# Designing a minibinder against a DUF1403 protein

The target was a DUF1403 domain-containing protein from Methylobacterium.

Target sequence: MTDPIDPNRSLPASPPALAFPSAPLTWWRTLPPEFLDLTAQRHLRTALLAAPTLRLPGWEAAIRADPAAAIGVALTILAEGVARPGSIDRALSAVLLCAALGDAASRDLLVHVLGRRARRRADLDALRLARRWRGWGHQESSSVIAPGR

Starting binder sequence: MSDFDSDEDQRRLARIALYAASSPDEARQALFDYVHAELPDEADRRRAKRRFDELIEEELRERRRRR

Structure prediction before any mutation:
Amino acid sequence: MTDPIDPNRSLPASPPALAFPSAPLTWWRTLPPEFLDLTAQRHLRTALLAAPTLRLPGWEAAIRADPAAAIGVALTILAEGVARPGSIDRALSAVLLCAALGDAASRDLLVHVLGRRARRRADLDALRLARRWRGWGHQESSSVIAPGR
Amino acid sequence: MSDFDSDEDQRRLARIALYAASSPDEARQALFDYVHAELPDEADRRRAKRRFDELIEEELRERRRRR
């Protein structure tokens, strides 16, 4: 008898971000794109603003969803030889925000990084997530991809 | 080495770097730094850098034709 329009009955895979403030910073590697609705995006923005600053050119623009800045910061972090999980999660969370807003280059970077994670860790969840992002961009945000690309 | 084996993935990376960079030289540098971090072998690094350089040039030609 529970109504399908019950406002408390959200999508089945509500993000676990509500468990602690930094949880959205893991969503680039855990959360399917169909669950990055406006509420999830708001939580992600809040987590990025509260996170420790990356001391790199462009970080302020990246957390404000400038895709070129977010990608540039992420490539710089990924080029560091020693993986620092907190820095990777922060940089890719800025990329995730841009991808959620429809930026095709940001989605392509996520697909690459998730594929890399899947191969290095034999992580089927990362592979599934990479495939979800690849298919997601072609259907919902093709108009955001500039024709001059 | 295996992270750069797919032609599709390499093209994606070149396109991404060009999108984020202020110039083609900046895109090359970002990719070369990433390659250096990912591949420990010098021969593999040289091969990957040459390939990315070629892919960037190809993408720039394609953008001019589409323009």

All structures and binding effects here were computed rather than measured, and may be mistaken.

## 1. Binder position 13

Swapping leucine 13 to aspartate made the modelled interaction much weaker. Leu13, in the binder's first helix, had rested against the target's His112, whereas the variant could not be placed reliably. A short, charged side chain was probably a poor substitute for that nonpolar contact.

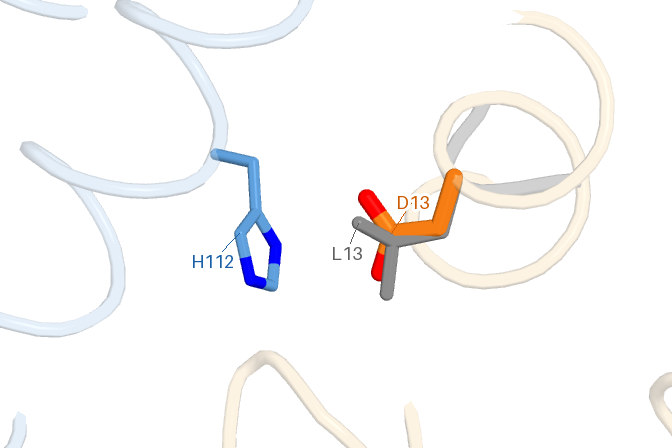
Leucine 13 to aspartate beside target His112, overlaid on the parent's pose, with the old side chain gray, the new one orange and target residues blue. Each close-up shows one of several predicted models, with close polar atoms joined by dashes; the description keeps to bonds found in a majority of the models.

## 2. Binder position 38

With glutamate 38 changed to aspartate, the modelled interaction weakened sharply. From the second helix, Glu38 had formed salt bridges with the target's Arg116 and Arg120; the variant had no dependable binding position. Aspartate keeps the charge, so its shorter reach or poorer fit in a helix may have been responsible.

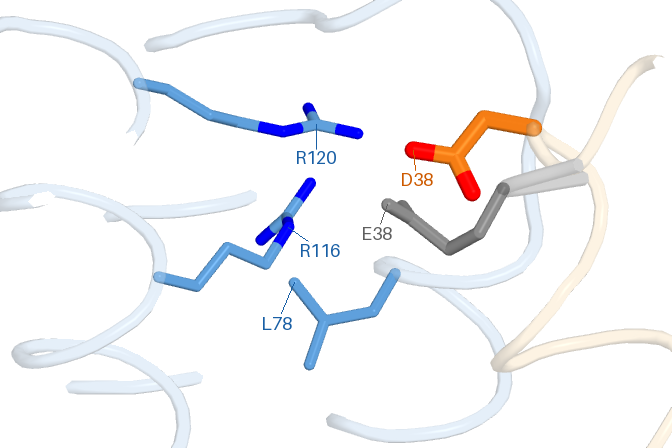
Glutamate 38 to aspartate, overlaid on the parent's pose, near target Leu78, Arg116 and Arg120.

## 3. Binder position 33

Changing aspartate 33 to asparagine strengthened the modelled interaction, and this design became the parent sequence. Both side chains only grazed the target's Ala79 from the second helix, but the binder's Ile16 gained a contact with target Ile71. Removing a charge beside a nonpolar residue may have let the binder settle better.

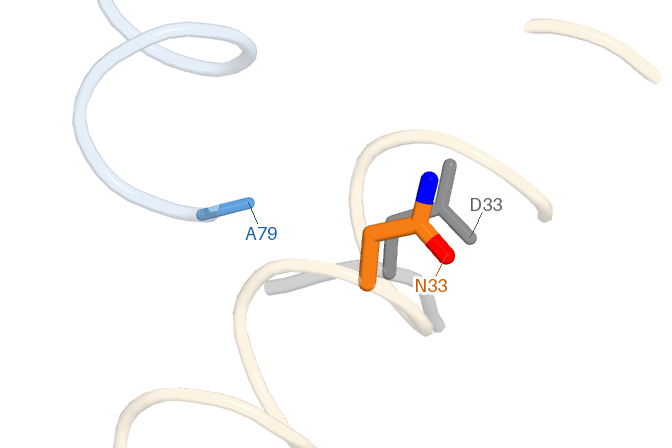
Aspartate 33 to asparagine beside target Ala79.

## 4. Binder position 20

The swap of alanine 20 to tryptophan left a far weaker modelled interaction. Ala20, in the first helix, had nestled against the target's Ala68 and Ile71. The variant's placement was uncertain, plausibly because a large double ring could not fit where a methyl group had sat.

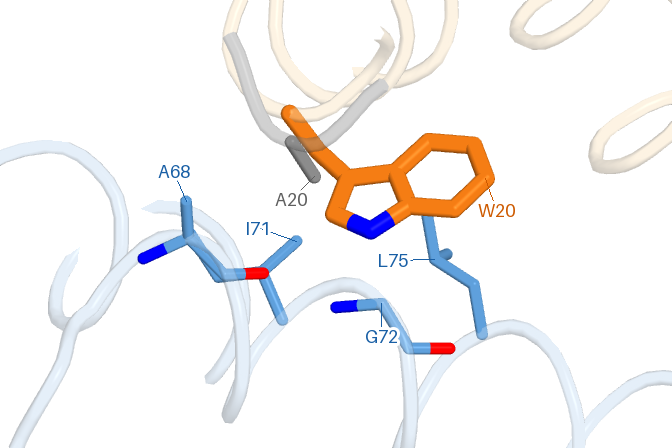
Alanine 20 to tryptophan near target Ala68, Ile71, Gly72 and Leu75.

## 5. Binder positions 13 and 19

This design combined leucine 13 to valine with tyrosine 19 to glutamate, and the modelled interaction became much weaker. In the parent sequence, Leu13 met the target's His112, while Tyr19 lay against Pro67, Ile71 and Ala105 and hydrogen-bonded to Asp103. No trustworthy arrangement emerged for the variant. Valine has less reach than leucine, and glutamate would bring a negative charge toward Asp103, so either swap could have done the damage.

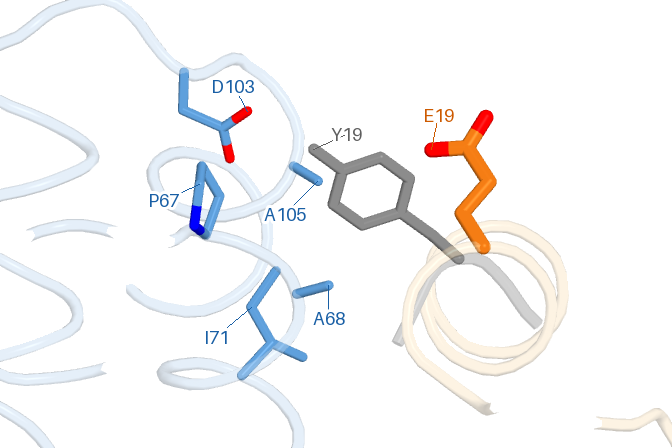
Tyrosine 19 to glutamate, overlaid on the parent's pose, near target Pro67, Ile71, Asp103 and Ala105.

## 6. Binder position 20

Going from alanine 20 to glycine weakened the modelled interaction. Gly20 only brushed the target's Ala68, Ile71 and Gly72. The binder's Ile16 also lost its contact with Ile71, although its Tyr34 gained one with Arg116. Alanine's methyl group apparently filled a small space, and glycine's flexibility may also have loosened the helix.

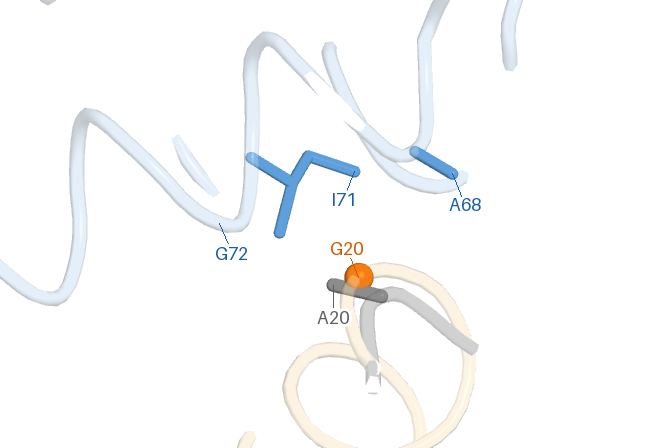
Alanine 20 to glycine beside target Ala68, Ile71 and Gly72.

## 7. Binder position 1

A much weaker modelled interaction followed the swap of methionine 1 to glutamine. Neither residue, at the tip of the binder's opening loop, touched the target consistently, and the binder's Tyr34 even gained a contact with target Ala79. The contacts did not explain the loss.

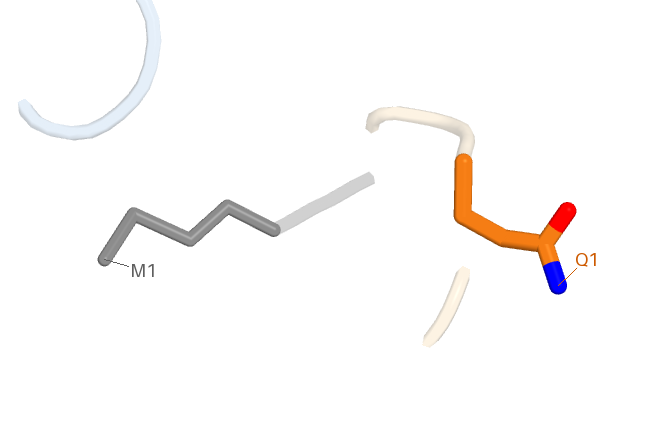
Methionine 1 to glutamine, with the parent overlaid on the new pose and no target residue close enough to draw.

## 8. Binder position 16

When isoleucine 16 was changed to tyrosine, the modelled interaction weakened greatly. Ile16 had sat in the first helix against the target's Ile71, Asp108 and Leu109. The variant could not be positioned with confidence, suggesting that this largely nonpolar site had no room for a long ring tipped with a hydroxyl.

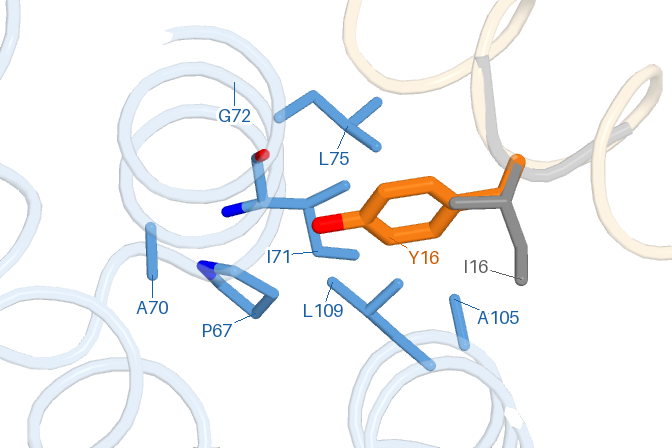
Isoleucine 16 to tyrosine, overlaid on the parent's pose, near target Ile71, Leu75, Ala105 and Leu109.

## 9. Binder position 1

Changing methionine 1 to asparagine gave a weaker modelled interaction. Asn1 skimmed the target's Arg119, where methionine had made no lasting contact, and the binder's Tyr34 again picked up target Ala79. Both polar replacements thus fared worse than methionine, for reasons the contacts did not reveal.

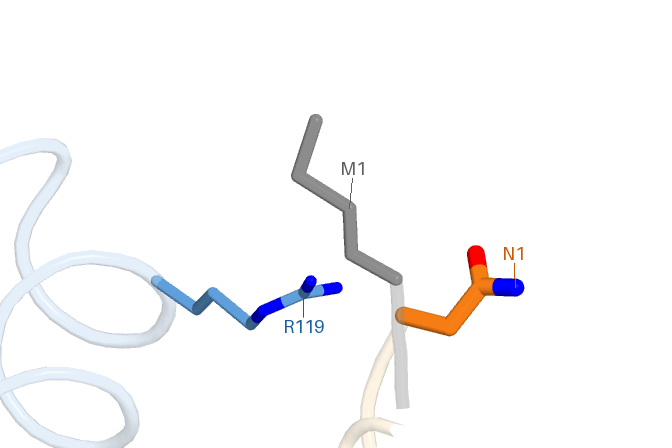
Methionine 1 to asparagine near target Arg119.

## 10. Binder positions 13 and 33

Together, leucine 13 to threonine and asparagine 33 to phenylalanine made the modelled interaction far weaker. Leu13 had leaned on the target's His112 and Asn33 had lightly touched Ala79, but the variant found no reliable fit. Threonine may have been too short and polar, or phenylalanine too bulky; this design could not separate the two.

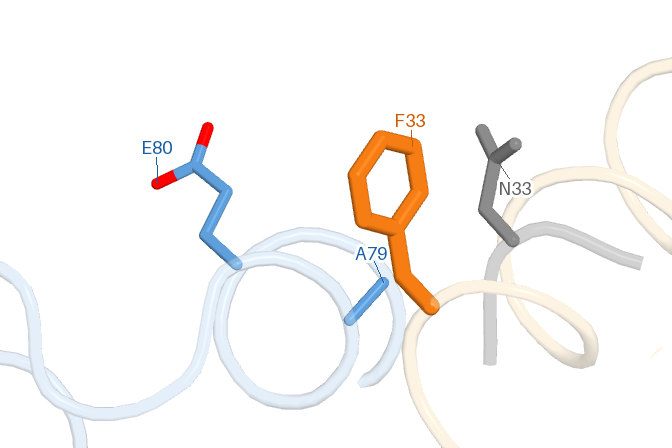
Asparagine 33 to phenylalanine near target Ala79 and Glu80.

## 11. Binder positions 4 and 38

The modelled interaction got weaker with phenylalanine 4 to glutamine plus glutamate 38 to serine. In the opening loop, Gln4 lost the contact that Phe4 had made with the target's His112. Ser38 came just within reach of Arg116 and Arg120 and formed no salt bridges, while the binder's Tyr34 gained a contact with Arg116. Either loss could have mattered. The setback was smaller than with Asp38, so missing salt bridges alone probably did not account for that earlier result.

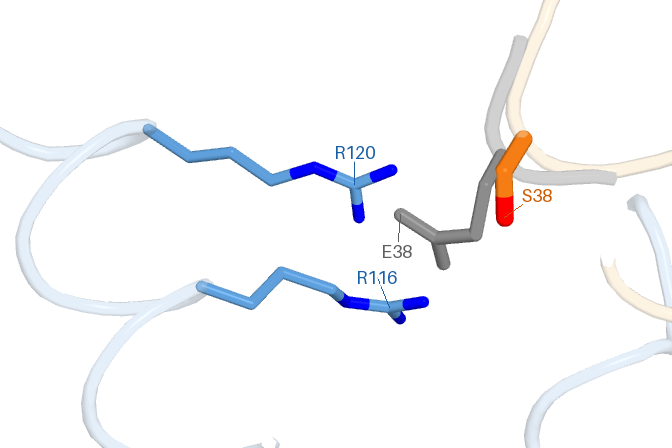
Glutamate 38 to serine near target Arg116 and Arg120.

## 12. Binder position 20

Swapping alanine 20 to glutamate weakened the modelled interaction severely. The snug contact with the target's Ala68 and Ile71 gave way to an uncertain placement, probably because a larger, charged group did not suit this nonpolar spot. Alongside tryptophan and glycine, the result pointed to a site sized for a methyl group.

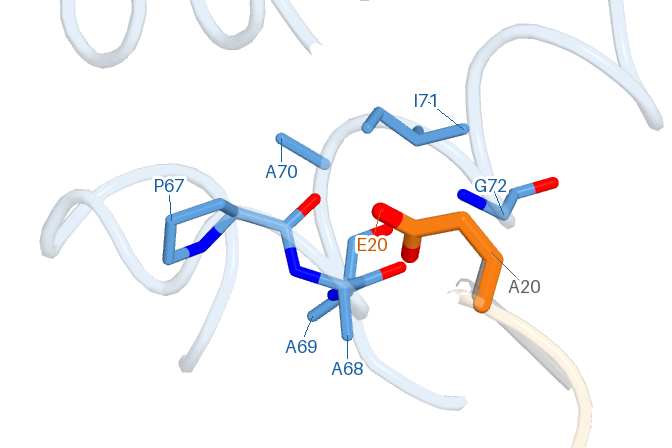
Alanine 20 to glutamate, overlaid on the parent's pose, near target Ala68, Ile71 and Gly72.

## 13. Binder positions 12 and 17

Arginine 12 to threonine, paired with alanine 17 to valine, produced a much weaker modelled interaction. Arg12 had been close to the like-charged Arg134 of the target, and Ala17 had just reached Leu75. The variant had no convincing binding position, despite shedding that possible repulsion. Both new residues branch near the backbone, which may have strained the first helix, but neither was tested alone.

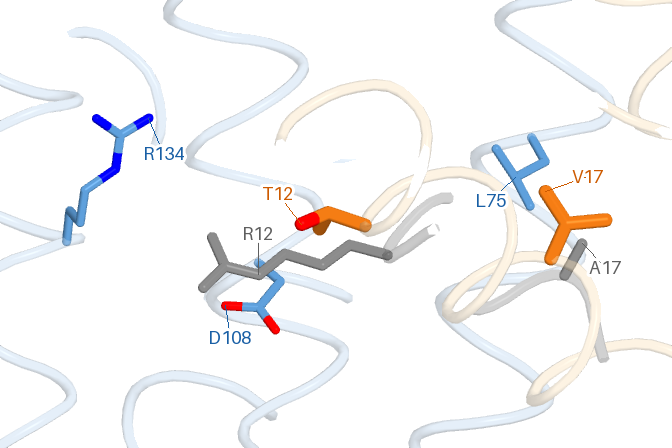
Arginine 12 to threonine and alanine 17 to valine, near target Leu75, Asp108 and Arg134.

## 14. Binder positions 13 and 38

With leucine 13 to glutamate and glutamate 38 to methionine, the modelled interaction was far weaker. The parent sequence had used these positions to contact the target's His112 and to pair with Arg116 and Arg120; the variant could not be placed securely. One swap added charge at a packing site and the other removed it beside two arginines, so both were plausible causes.

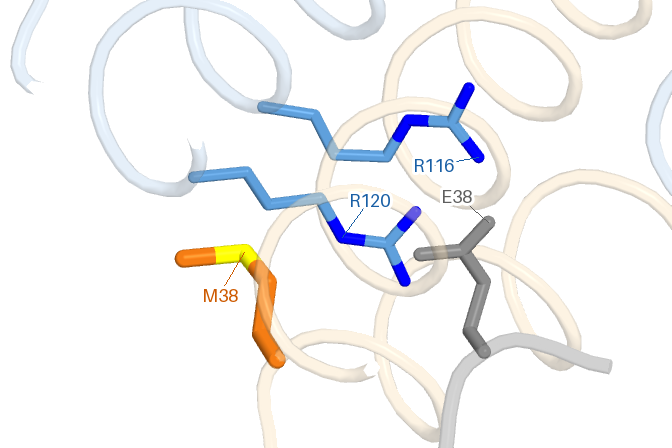
Glutamate 38 to methionine, overlaid on the parent's pose, near target Arg116 and Arg120.

## 15. Binder position 3

Changing aspartate 3 to proline made the modelled interaction much stronger, and this design became the new parent sequence. Asp3 had formed salt bridges with the target's Arg119 and Arg120, whereas Pro3 made only glancing contact with His112 and Arg119. These contacts did not explain the gain. Proline restricts the backbone, so it may have held the opening loop in a favorable shape.

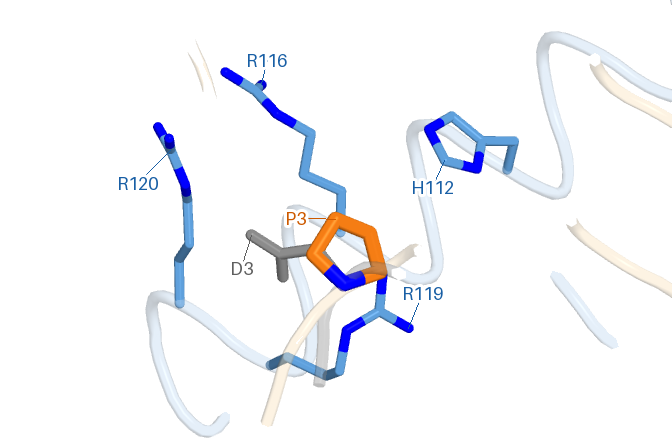
Aspartate 3 to proline near target His112, Arg116, Arg119 and Arg120.

## 16. Binder positions 8 and 38

Combining glutamate 8 to tyrosine with glutamate 38 to aspartate sharply weakened the modelled interaction. Glu8, in the first helix, had no regular partner on the target, while Glu38 had paired with Arg116 and Arg120. The variant's position was unreliable. Asp38 had been similarly damaging alone, making it the likelier cause and leaving the effect of Tyr8 unknown.

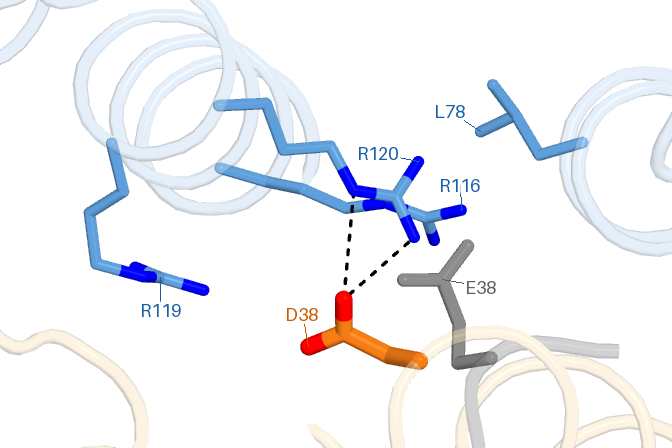
Glutamate 38 to aspartate near target Arg116, Arg119 and Arg120.

## 17. Binder positions 9 and 30

Aspartate 9 to glutamate, together with alanine 30 to arginine, gave a stronger modelled interaction, and both swaps were kept. Neither old residue had held a consistent target contact in the parent sequence. From the first helix, Glu9 now lay against the target's His112 and hydrogen-bonded to it, while Arg30 reached from the second helix to Gly72. Longer side chains seemed to bridge gaps, though neither swap could be credited alone.

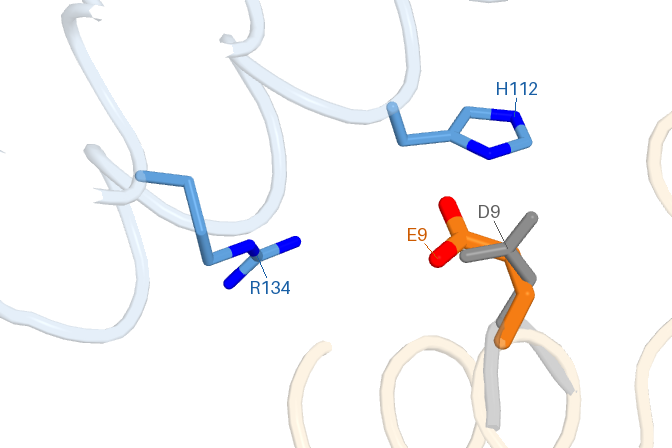
Aspartate 9 to glutamate near target His112 and Arg134.

## The final design and what the target wants

Design 17 was the best overall, carrying Pro3, Glu9, Arg30 and Asn33. Its modelled interaction was much stronger than the starting binder's, and its interface was predicted with confidence.

Final binder sequence: MSPFDSDEEQRRLARIALYAASSPDEARQRLFNYVHAELPDEADRRRAKRRFDELIEEELRERRRRR

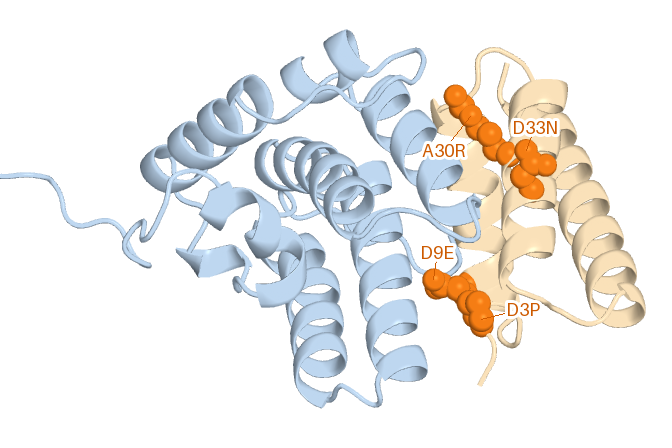
The final complex, with the target pale blue, the binder pale orange and side chains that differ from the start shown as orange spheres.

The predictions favored closely fitted nonpolar side chains along the binder's first helix: Leu13 against the target's His112, Ile16 against Ile71 and Leu109, and the small Ala20 against Ala68 and Ile71. The binder's Tyr19 added a ring contact and a hydrogen bond to target Asp103, although it was never changed alone.

Around the target's His112, the favored design also placed Pro3 and hydrogen bonds from Glu9 and Tyr34, the last of which was never varied. On the second helix, the predictions preferred a full-length glutamate at 38 for the target's Arg116 and Arg120, and neutral asparagine over aspartate at 33. The binder's Arg30 was favored in combination with Glu9.

The predictions argued against aspartate at binder positions 13 and 38, a bulky ring at 16 or 20, glutamate or glycine at 20, and polar amides in place of Met1. Nor did they reward every salt bridge: at position 3, they strongly favored proline over a charged partner for the target's arginines.